# Reshaping an Antibody Interface on a Winged Helix-Turn-Helix Domain

Target, a winged helix-turn-helix domain-containing protein from Bacillaceae: MDKDNGFPNNKQLREATLIALEELGGSAKTQDINAKVIELLEIPEDIVKLPHPDGVCTLLDYRLRWARTDLKGIRSIENTKRGIWSLVHIQKNDFN

Starting antibody Fv, heavy chain (VH) and light chain (VL): VH: QVQLQESGAEVMKPGASVKISCKATGYTFTNYFMEWVKQRPGHGLEWIGEILPFNGYTYYNEKFKGKATFTADTSSNTAYMQLSSLTSEDSAVYYCARGDHEGDYWGQGTTLTVSS VL: DIELTQSPATLSVTPGDSVSLSCRASQSIMYFDHWYQQKSHESPRLLIKYDSERESGIPSRFSGSGSGTDFTLSINSVETEDFGMYFCQQGYDIPYTFGGGTKLEIK

## The site on the target

Winged helix-turn-helix domains are best known as DNA-binding folds. The target surface considered here combines helices and loops. Its helical part includes N10, K11, R14 and E15, then L59, Y62, R63, W66, T69, D70, G73 and I74. Loops supply D2, D4, N5, G6, F7 and N9 on one side, H52, P53 and D54 on another, and R75 and S76 just after I74. The site therefore mixes greasy and aromatic patches with both positive and negative charges.

Every effect described below rests on how a structure prediction model scored the interface, and the structures too are computed, not measured. Binder residues are numbered sequentially along each chain. For the starting design, the model gave no reliable placement on the target, so its contacts could not be read. This design was the first parent sequence.

## CDR-L1 and the tip of CDR-H1

The first mutant carried two mutations: Y to R at position 32 of the heavy chain, in CDR-H1, and F to D at position 32 of the light chain, in CDR-L1. Together they were disfavored by the calculation. Both replace an aromatic ring with a charged group, but neither the old nor the new residues had a trustworthy position on the target. The contacts cannot explain the loss or divide it between the chains, and the parent sequence was kept.

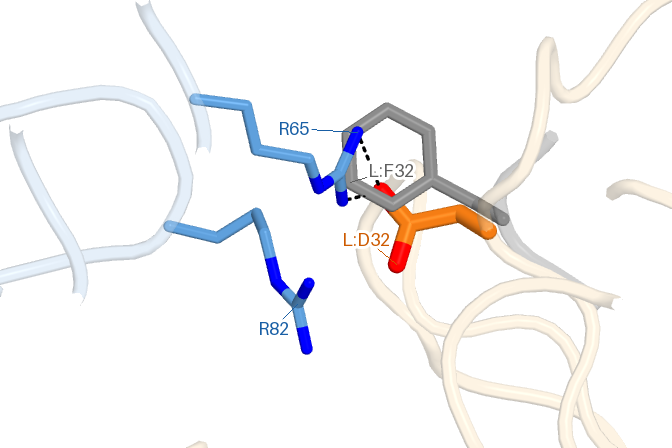
Close-up of F to D at position 32 of the light chain, with target residues R65 and R82; the old side chain is gray, the new one orange and the target's residues blue. Each close-up shows one of several predicted models, with close polar atoms joined by dashes; some don't hold up in repeat predictions, and the text doesn't count them.

The next mutant changed Y to V at position 31 of the light chain, also in CDR-L1. The mutation was predicted to impair binding. Valine is smaller than tyrosine and lacks both the ring and the hydroxyl, so lost reach is a possible reason. With no dependable placement before or after, that remains a guess. The parent sequence stood.

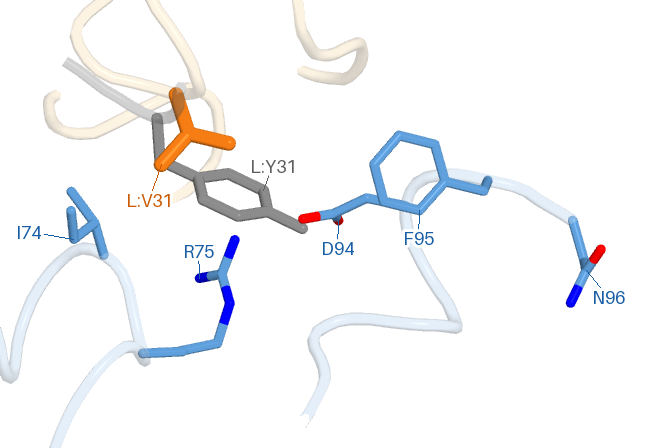
Close-up of Y to V at position 31 of the light chain, with target residues I74, R75, D94, F95 and N96.

Two light-chain mutations came next: F to L at position 32 in CDR-L1, and Y to Q at position 92 in CDR-L3. The modelled interaction got weaker. Each mutation removes an aromatic ring, though leucine stays greasy while glutamine is polar. Neither could be assigned a partner on the target, so the pair has to share the loss. The parent sequence was unchanged.

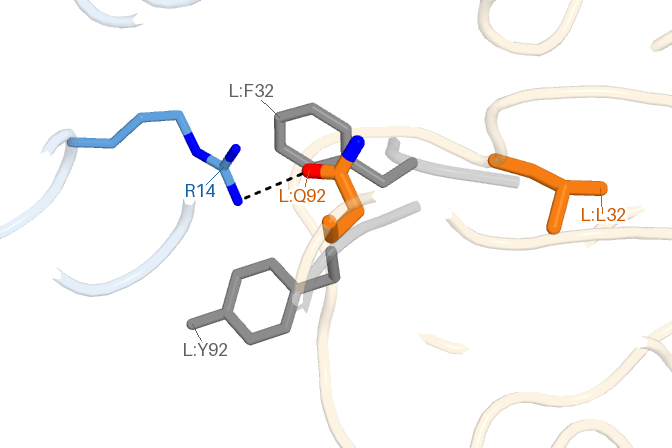
Close-up of F to L at position 32 and Y to Q at position 92 of the light chain, with target residue R14.

At position 32 of the light chain, F to Q was then tested alone. A predicted loss followed. Here no second mutation clouds the result: exchanging the ring for a polar amide was unfavorable in this sequence. What the side chain touched could not be established in either version, and phenylalanine stayed in the parent sequence.

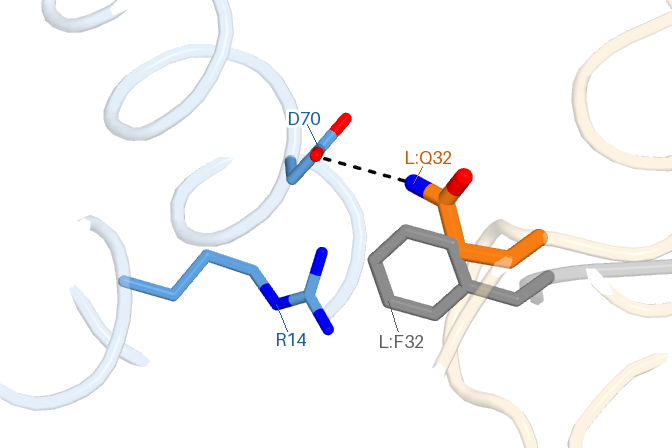
Close-up of F to Q at position 32 of the light chain, with target residues R14 and D70.

The same light-chain position next received F to W, again as a single mutation. The modelled interface deteriorated. Tryptophan is aromatic, like phenylalanine, but larger, so aromatic character alone was not enough. The model still offered no reliable contacts to show why, and the parent sequence was retained.

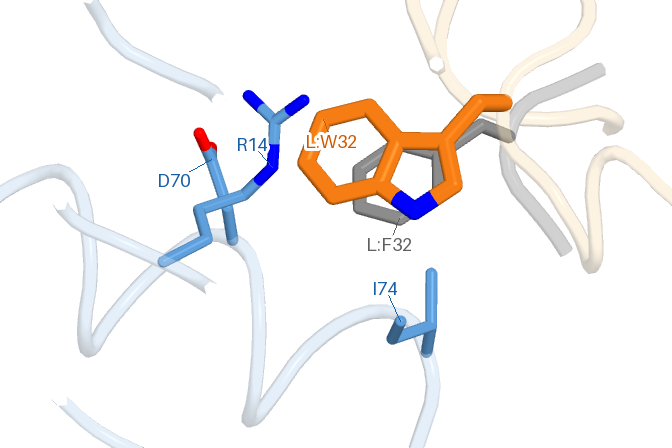
Close-up of F to W at position 32 of the light chain, with target residues R14, D70 and I74.

Another double mutant combined N to D at position 31 of the heavy chain, in CDR-H1, with F to M at position 32 of the light chain. It was disfavored by the calculation. One mutation adds a negative charge, while the other swaps a ring for a flexible, greasy chain. Without a settled placement, the loss cannot be assigned to either, and neither was carried forward.

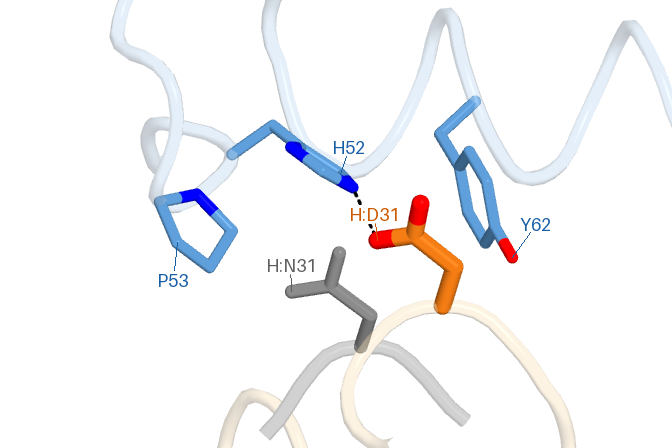
Close-up of N to D at position 31 of the heavy chain, with target residues H52, P53 and Y62.

Position 31 of the light chain was then changed from Y to R. A large predicted gain resulted, and this mutant became the parent sequence. The model now placed the arginine against the target's I74, with its positive charge near that of R75. Contact with I74 may help, but two positive charges close together would normally be a cost, so the contacts do not account for the size of the gain.

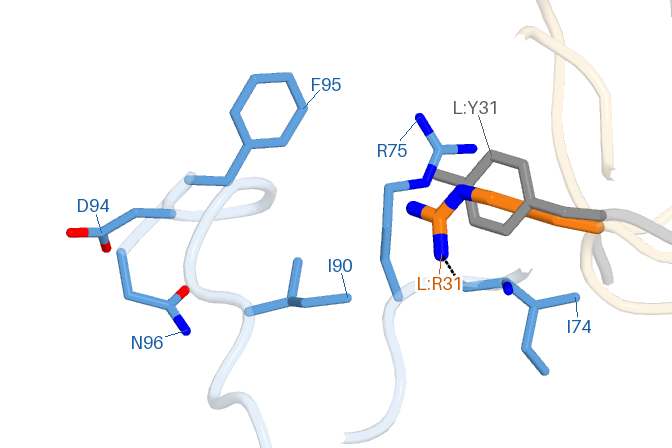
Close-up of Y to R at position 31 of the light chain, with target residues I74, R75, I90, D94, F95 and N96.

## CDR-H1 and CDR-L3

The next mutant joined F to V at position 33 of the heavy chain, in CDR-H1, with D to F at position 93 of the light chain, in CDR-L3. The modelled interface deteriorated badly. In the parent sequence, heavy-chain F33 lay against the target's R63, and light-chain D93 formed a salt bridge with K11. The mutant had no reliable placement. Phenylalanine cannot replace the negative charge that paired with K11, a likely contributor, but the shares of the two mutations remain unknown. The parent sequence was kept.

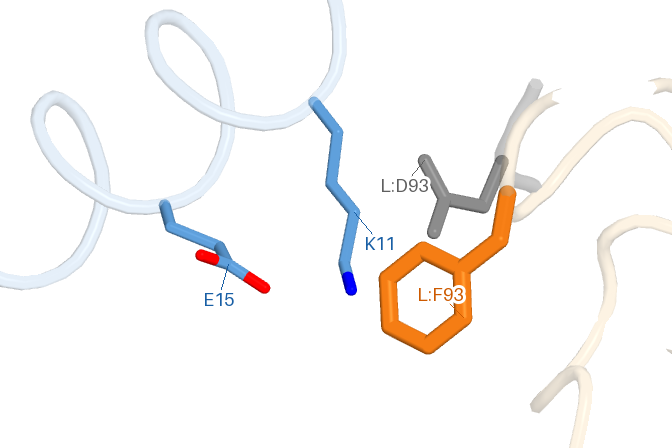
Close-up of D to F at position 93 of the light chain, with target residues K11 and E15.

Two light-chain mutations followed: F to G at position 32 in CDR-L1 and I to S at position 94 in CDR-L3. The calculation strongly disfavored them. By now F32 could be seen resting on the target's R14, D70 and I74, whereas I94 only grazed N9. Glycine has no side chain to cover that three-residue patch, which probably hurt. Still, the mutations were not tested separately, and the mutant lost its dependable placement. Neither was adopted.

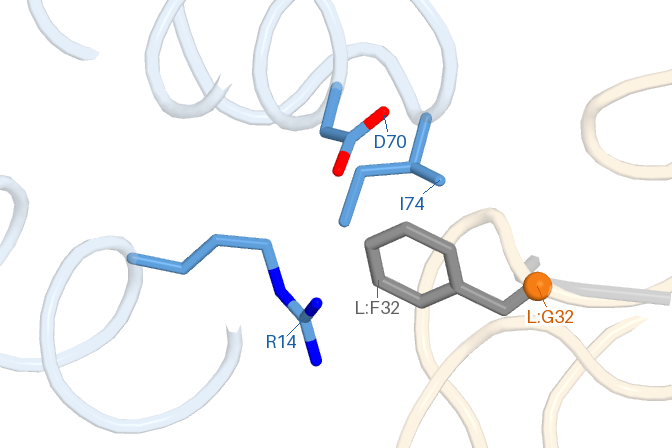
Close-up of F to G at position 32 of the light chain, with target residues R14, D70 and I74.

## CDR-H2 and CDR-L2

In the next mutant, Y became W at position 57 of the heavy chain, in CDR-H2, and Y became D at position 96 of the light chain, in CDR-L3. The predicted effect was essentially neutral. Heavy-chain Y57 touched the target's N5, F7 and L50; W57 kept those contacts and reached L59 as well. Light-chain Y96 had made only slight contact with N10, and D96 had no steady partner. A small benefit and a small cost may have cancelled, but the pair cannot show this. The parent sequence remained in place.

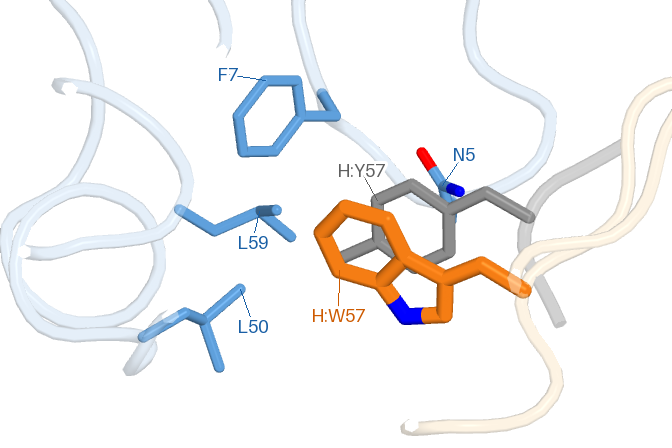
Close-up of Y to W at position 57 of the heavy chain, with target residues N5, F7, L50 and L59.

A single mutation, Y to N at position 50 of the light chain, moved attention to CDR-L2. It was predicted to impair binding. Y50 had hydrogen-bonded to the target's D70 and lain against D70, G73 and I74. The shorter N50 kept only the contact with I74. Elsewhere, heavy-chain N31 gained contact with P53, which did not make up the difference. The smaller side chain probably gave up too much surface, and Y50 was retained.

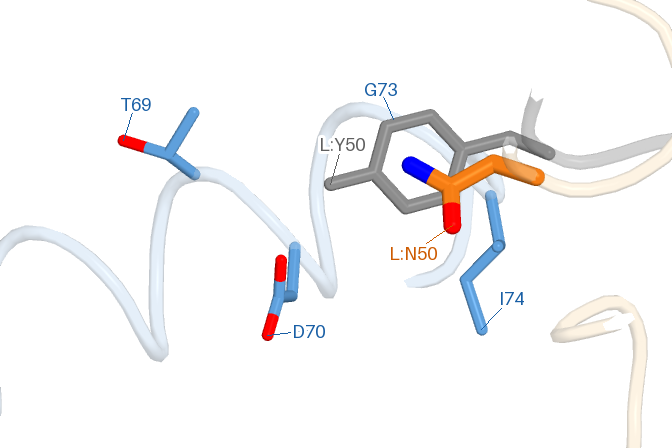
Close-up of Y to N at position 50 of the light chain, with target residues T69, D70, G73 and I74.

Two CDR-H2 mutations in the heavy chain came next: N to I at position 55 and Y to T at position 59. Together they were favored by the calculation, and both entered the parent sequence. N55 had only skimmed the target's L59, while I55 settled against it, a sensible match of greasy side chains. Y59 had touched D2 and N9, but T59 had no steady contact. Heavy-chain D100 also came to rest on W66. The gain belongs to the pair, since neither mutation was tried alone.

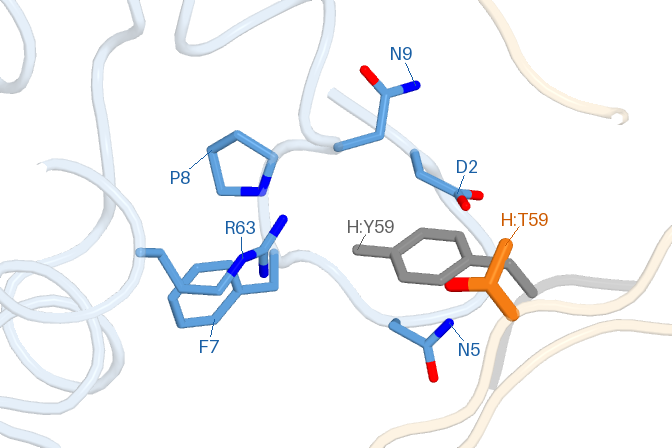
Close-up of Y to T at position 59 of the heavy chain, with target residues D2, N5, F7, P8, N9 and R63.

## The light-chain loops around D70 and R75, with CDR-H3

The next mutant changed R to Y at position 31 of the light chain, restoring the starting residue in the current parent sequence. The modelled interaction became much weaker. R31 had touched the target's I74 and R75, with its charge close to that of R75. Y31 kept both contacts, added F95 and removed the charge clash, while heavy-chain H101 gained a hydrogen bond to D70. On contacts alone, tyrosine looks at least as good, so they do not explain the result. R31 was kept.

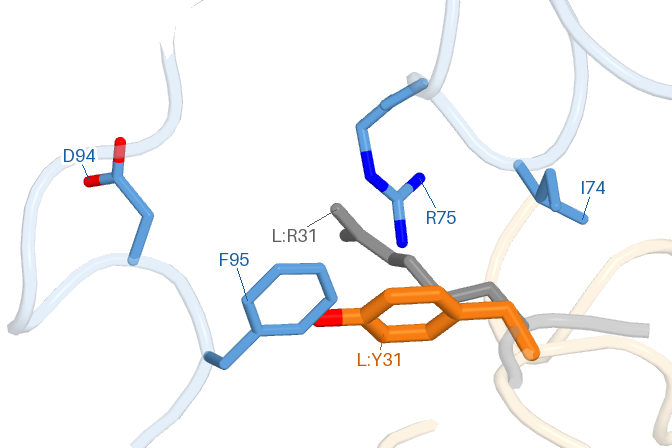
Close-up of R to Y at position 31 of the light chain, with target residues I74, R75, D94 and F95.

A further double mutant paired N to S at position 31 of the heavy chain with Y to F at position 50 of the light chain. A predicted loss followed. The heavy-chain backbone at position 31 kept its hydrogen bond to the target's Y62. In the light chain, F50 still covered D70, G73 and I74 but lost the hydrogen bond to D70, as expected without tyrosine's hydroxyl. Heavy-chain H101 gained a hydrogen bond and contact with D70, and the whole placement shifted, so the cause stays uncertain. The parent sequence was unchanged.

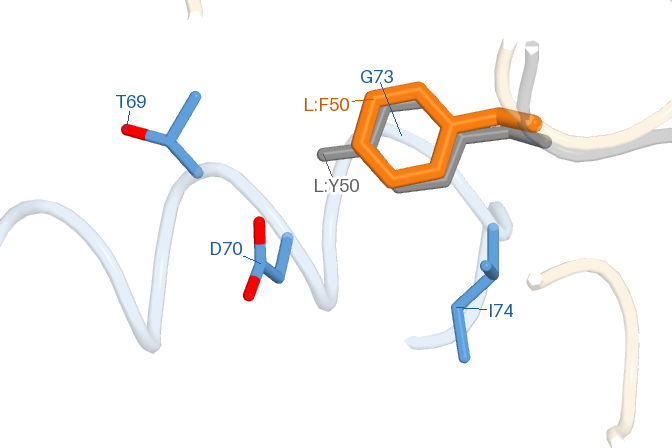
Close-up of Y to F at position 50 of the light chain, with target residues T69, D70, G73 and I74.

D to V at position 100 of the heavy chain, in CDR-H3, was then combined with S to D at position 52 of the light chain, in CDR-L2. The pair was predicted to improve binding, and both mutations were carried forward. D100 had touched the target's W66, and V100 had no steady contact. S52 had hydrogen-bonded to R75, whereas D52 formed a salt bridge with it, a natural pairing of opposite charges. Heavy-chain F33 also gained contact with W66, the Y60 backbone a hydrogen bond to D4, and H101 one to D70, while F54 lost its contact with H52. Credit cannot be divided between the two mutations.

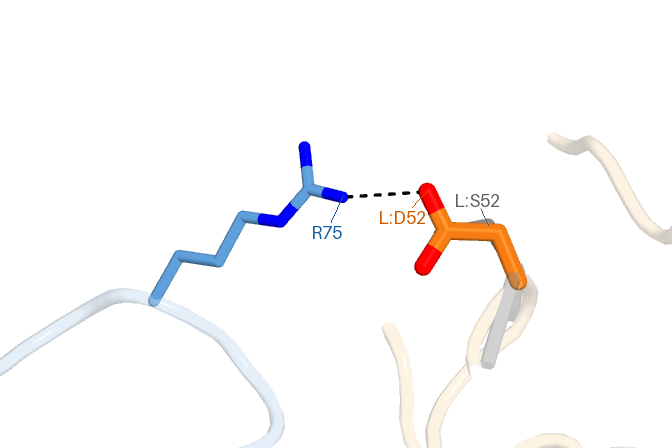
Close-up of S to D at position 52 of the light chain, with target residue R75.

Another mutant carried two light-chain mutations, F to Y at position 32 and Y to F at position 50. There was a large predicted loss. Y32 kept the contacts of F32 with the target's R14, D70 and I74 and added a hydrogen bond to R14. F50 still lay against D70 and G73 but lost the hydrogen bond to D70, and the heavy-chain Y60 backbone lost its bond to D4. Those missing polar contacts may have contributed, though they hardly seem enough for so large a drop. The parent sequence was kept.

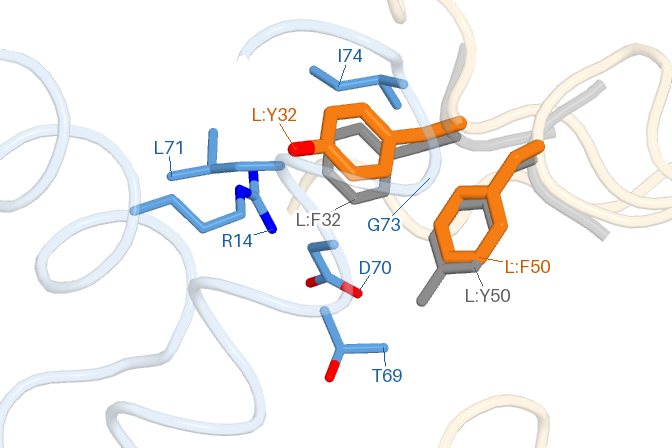
Close-up of F to Y at position 32 and Y to F at position 50 of the light chain, with target residues R14, T69, D70, L71, G73 and I74.

## The final design

The best design was therefore the parent sequence with heavy-chain I55, T59 and V100 and light-chain R31 and D52. The calculation favored it strongly over the starting design, and the model placed it with confidence. Whether it binds in reality is unknown.

Final antibody Fv, heavy chain and light chain: VH: QVQLQESGAEVMKPGASVKISCKATGYTFTNYFMEWVKQRPGHGLEWIGEILPFIGYTTYNEKFKGKATFTADTSSNTAYMQLSSLTSEDSAVYYCARGVHEGDYWGQGTTLTVSS VL: DIELTQSPATLSVTPGDSVSLSCRASQSIMRFDHWYQQKSHESPRLLIKYDDERESGIPSRFSGSGSGTDFTLSINSVETEDFGMYFCQQGYDIPYTFGGGTKLEIK

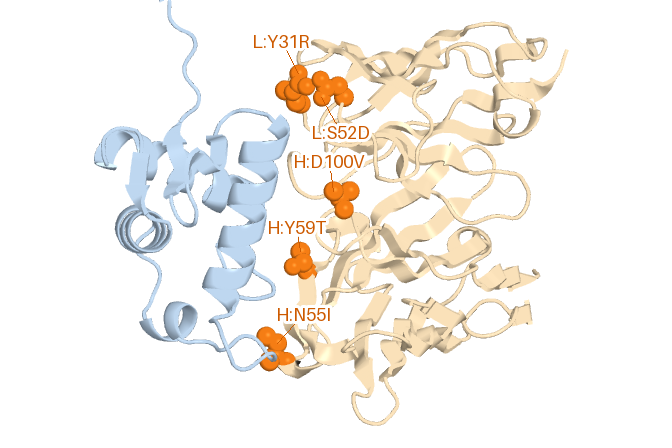
The whole final complex, with the target in pale blue, the binder in pale orange and the side chains that differ from the start as orange spheres.

## What this target wants from a binder

The predictions favor a light chain that fits closely around D70, I74 and R75. Position 32 is best left as phenylalanine: every replacement tried there lost, although only glutamine and tryptophan were tested alone. Position 50 favors tyrosine, which both covers the helix and hydrogen-bonds to D70. Asparagine lost on its own, and phenylalanine lost twice in company. Position 31 favors arginine over tyrosine in direct tests both ways, for reasons the contacts leave open.

Charge should be matched to the local surface. An aspartate at light-chain position 52 suits R75, and one at position 93 sits well near K11, but the evidence for each comes from a double mutant.

On the heavy chain, the final model sets F33 against L59, Y62, R63 and W66, and Y57 against N5, F7 and L59. Large aromatic side chains fit these places, and tryptophan at position 57 was tolerated in its one paired test. Isoleucine at 55 with threonine at 59 is favored as a pair; in the final model T59 hydrogen-bonds to D2 and N5. H101 appears useful beside W66 and D70.

The predictions advise against trimming the aromatic residues at light-chain positions 32 and 50, and against giving up negative charge near K11. They also caution against judging a mutation by its number of contacts, since tyrosine at light-chain position 31 made more of them and still fared far worse.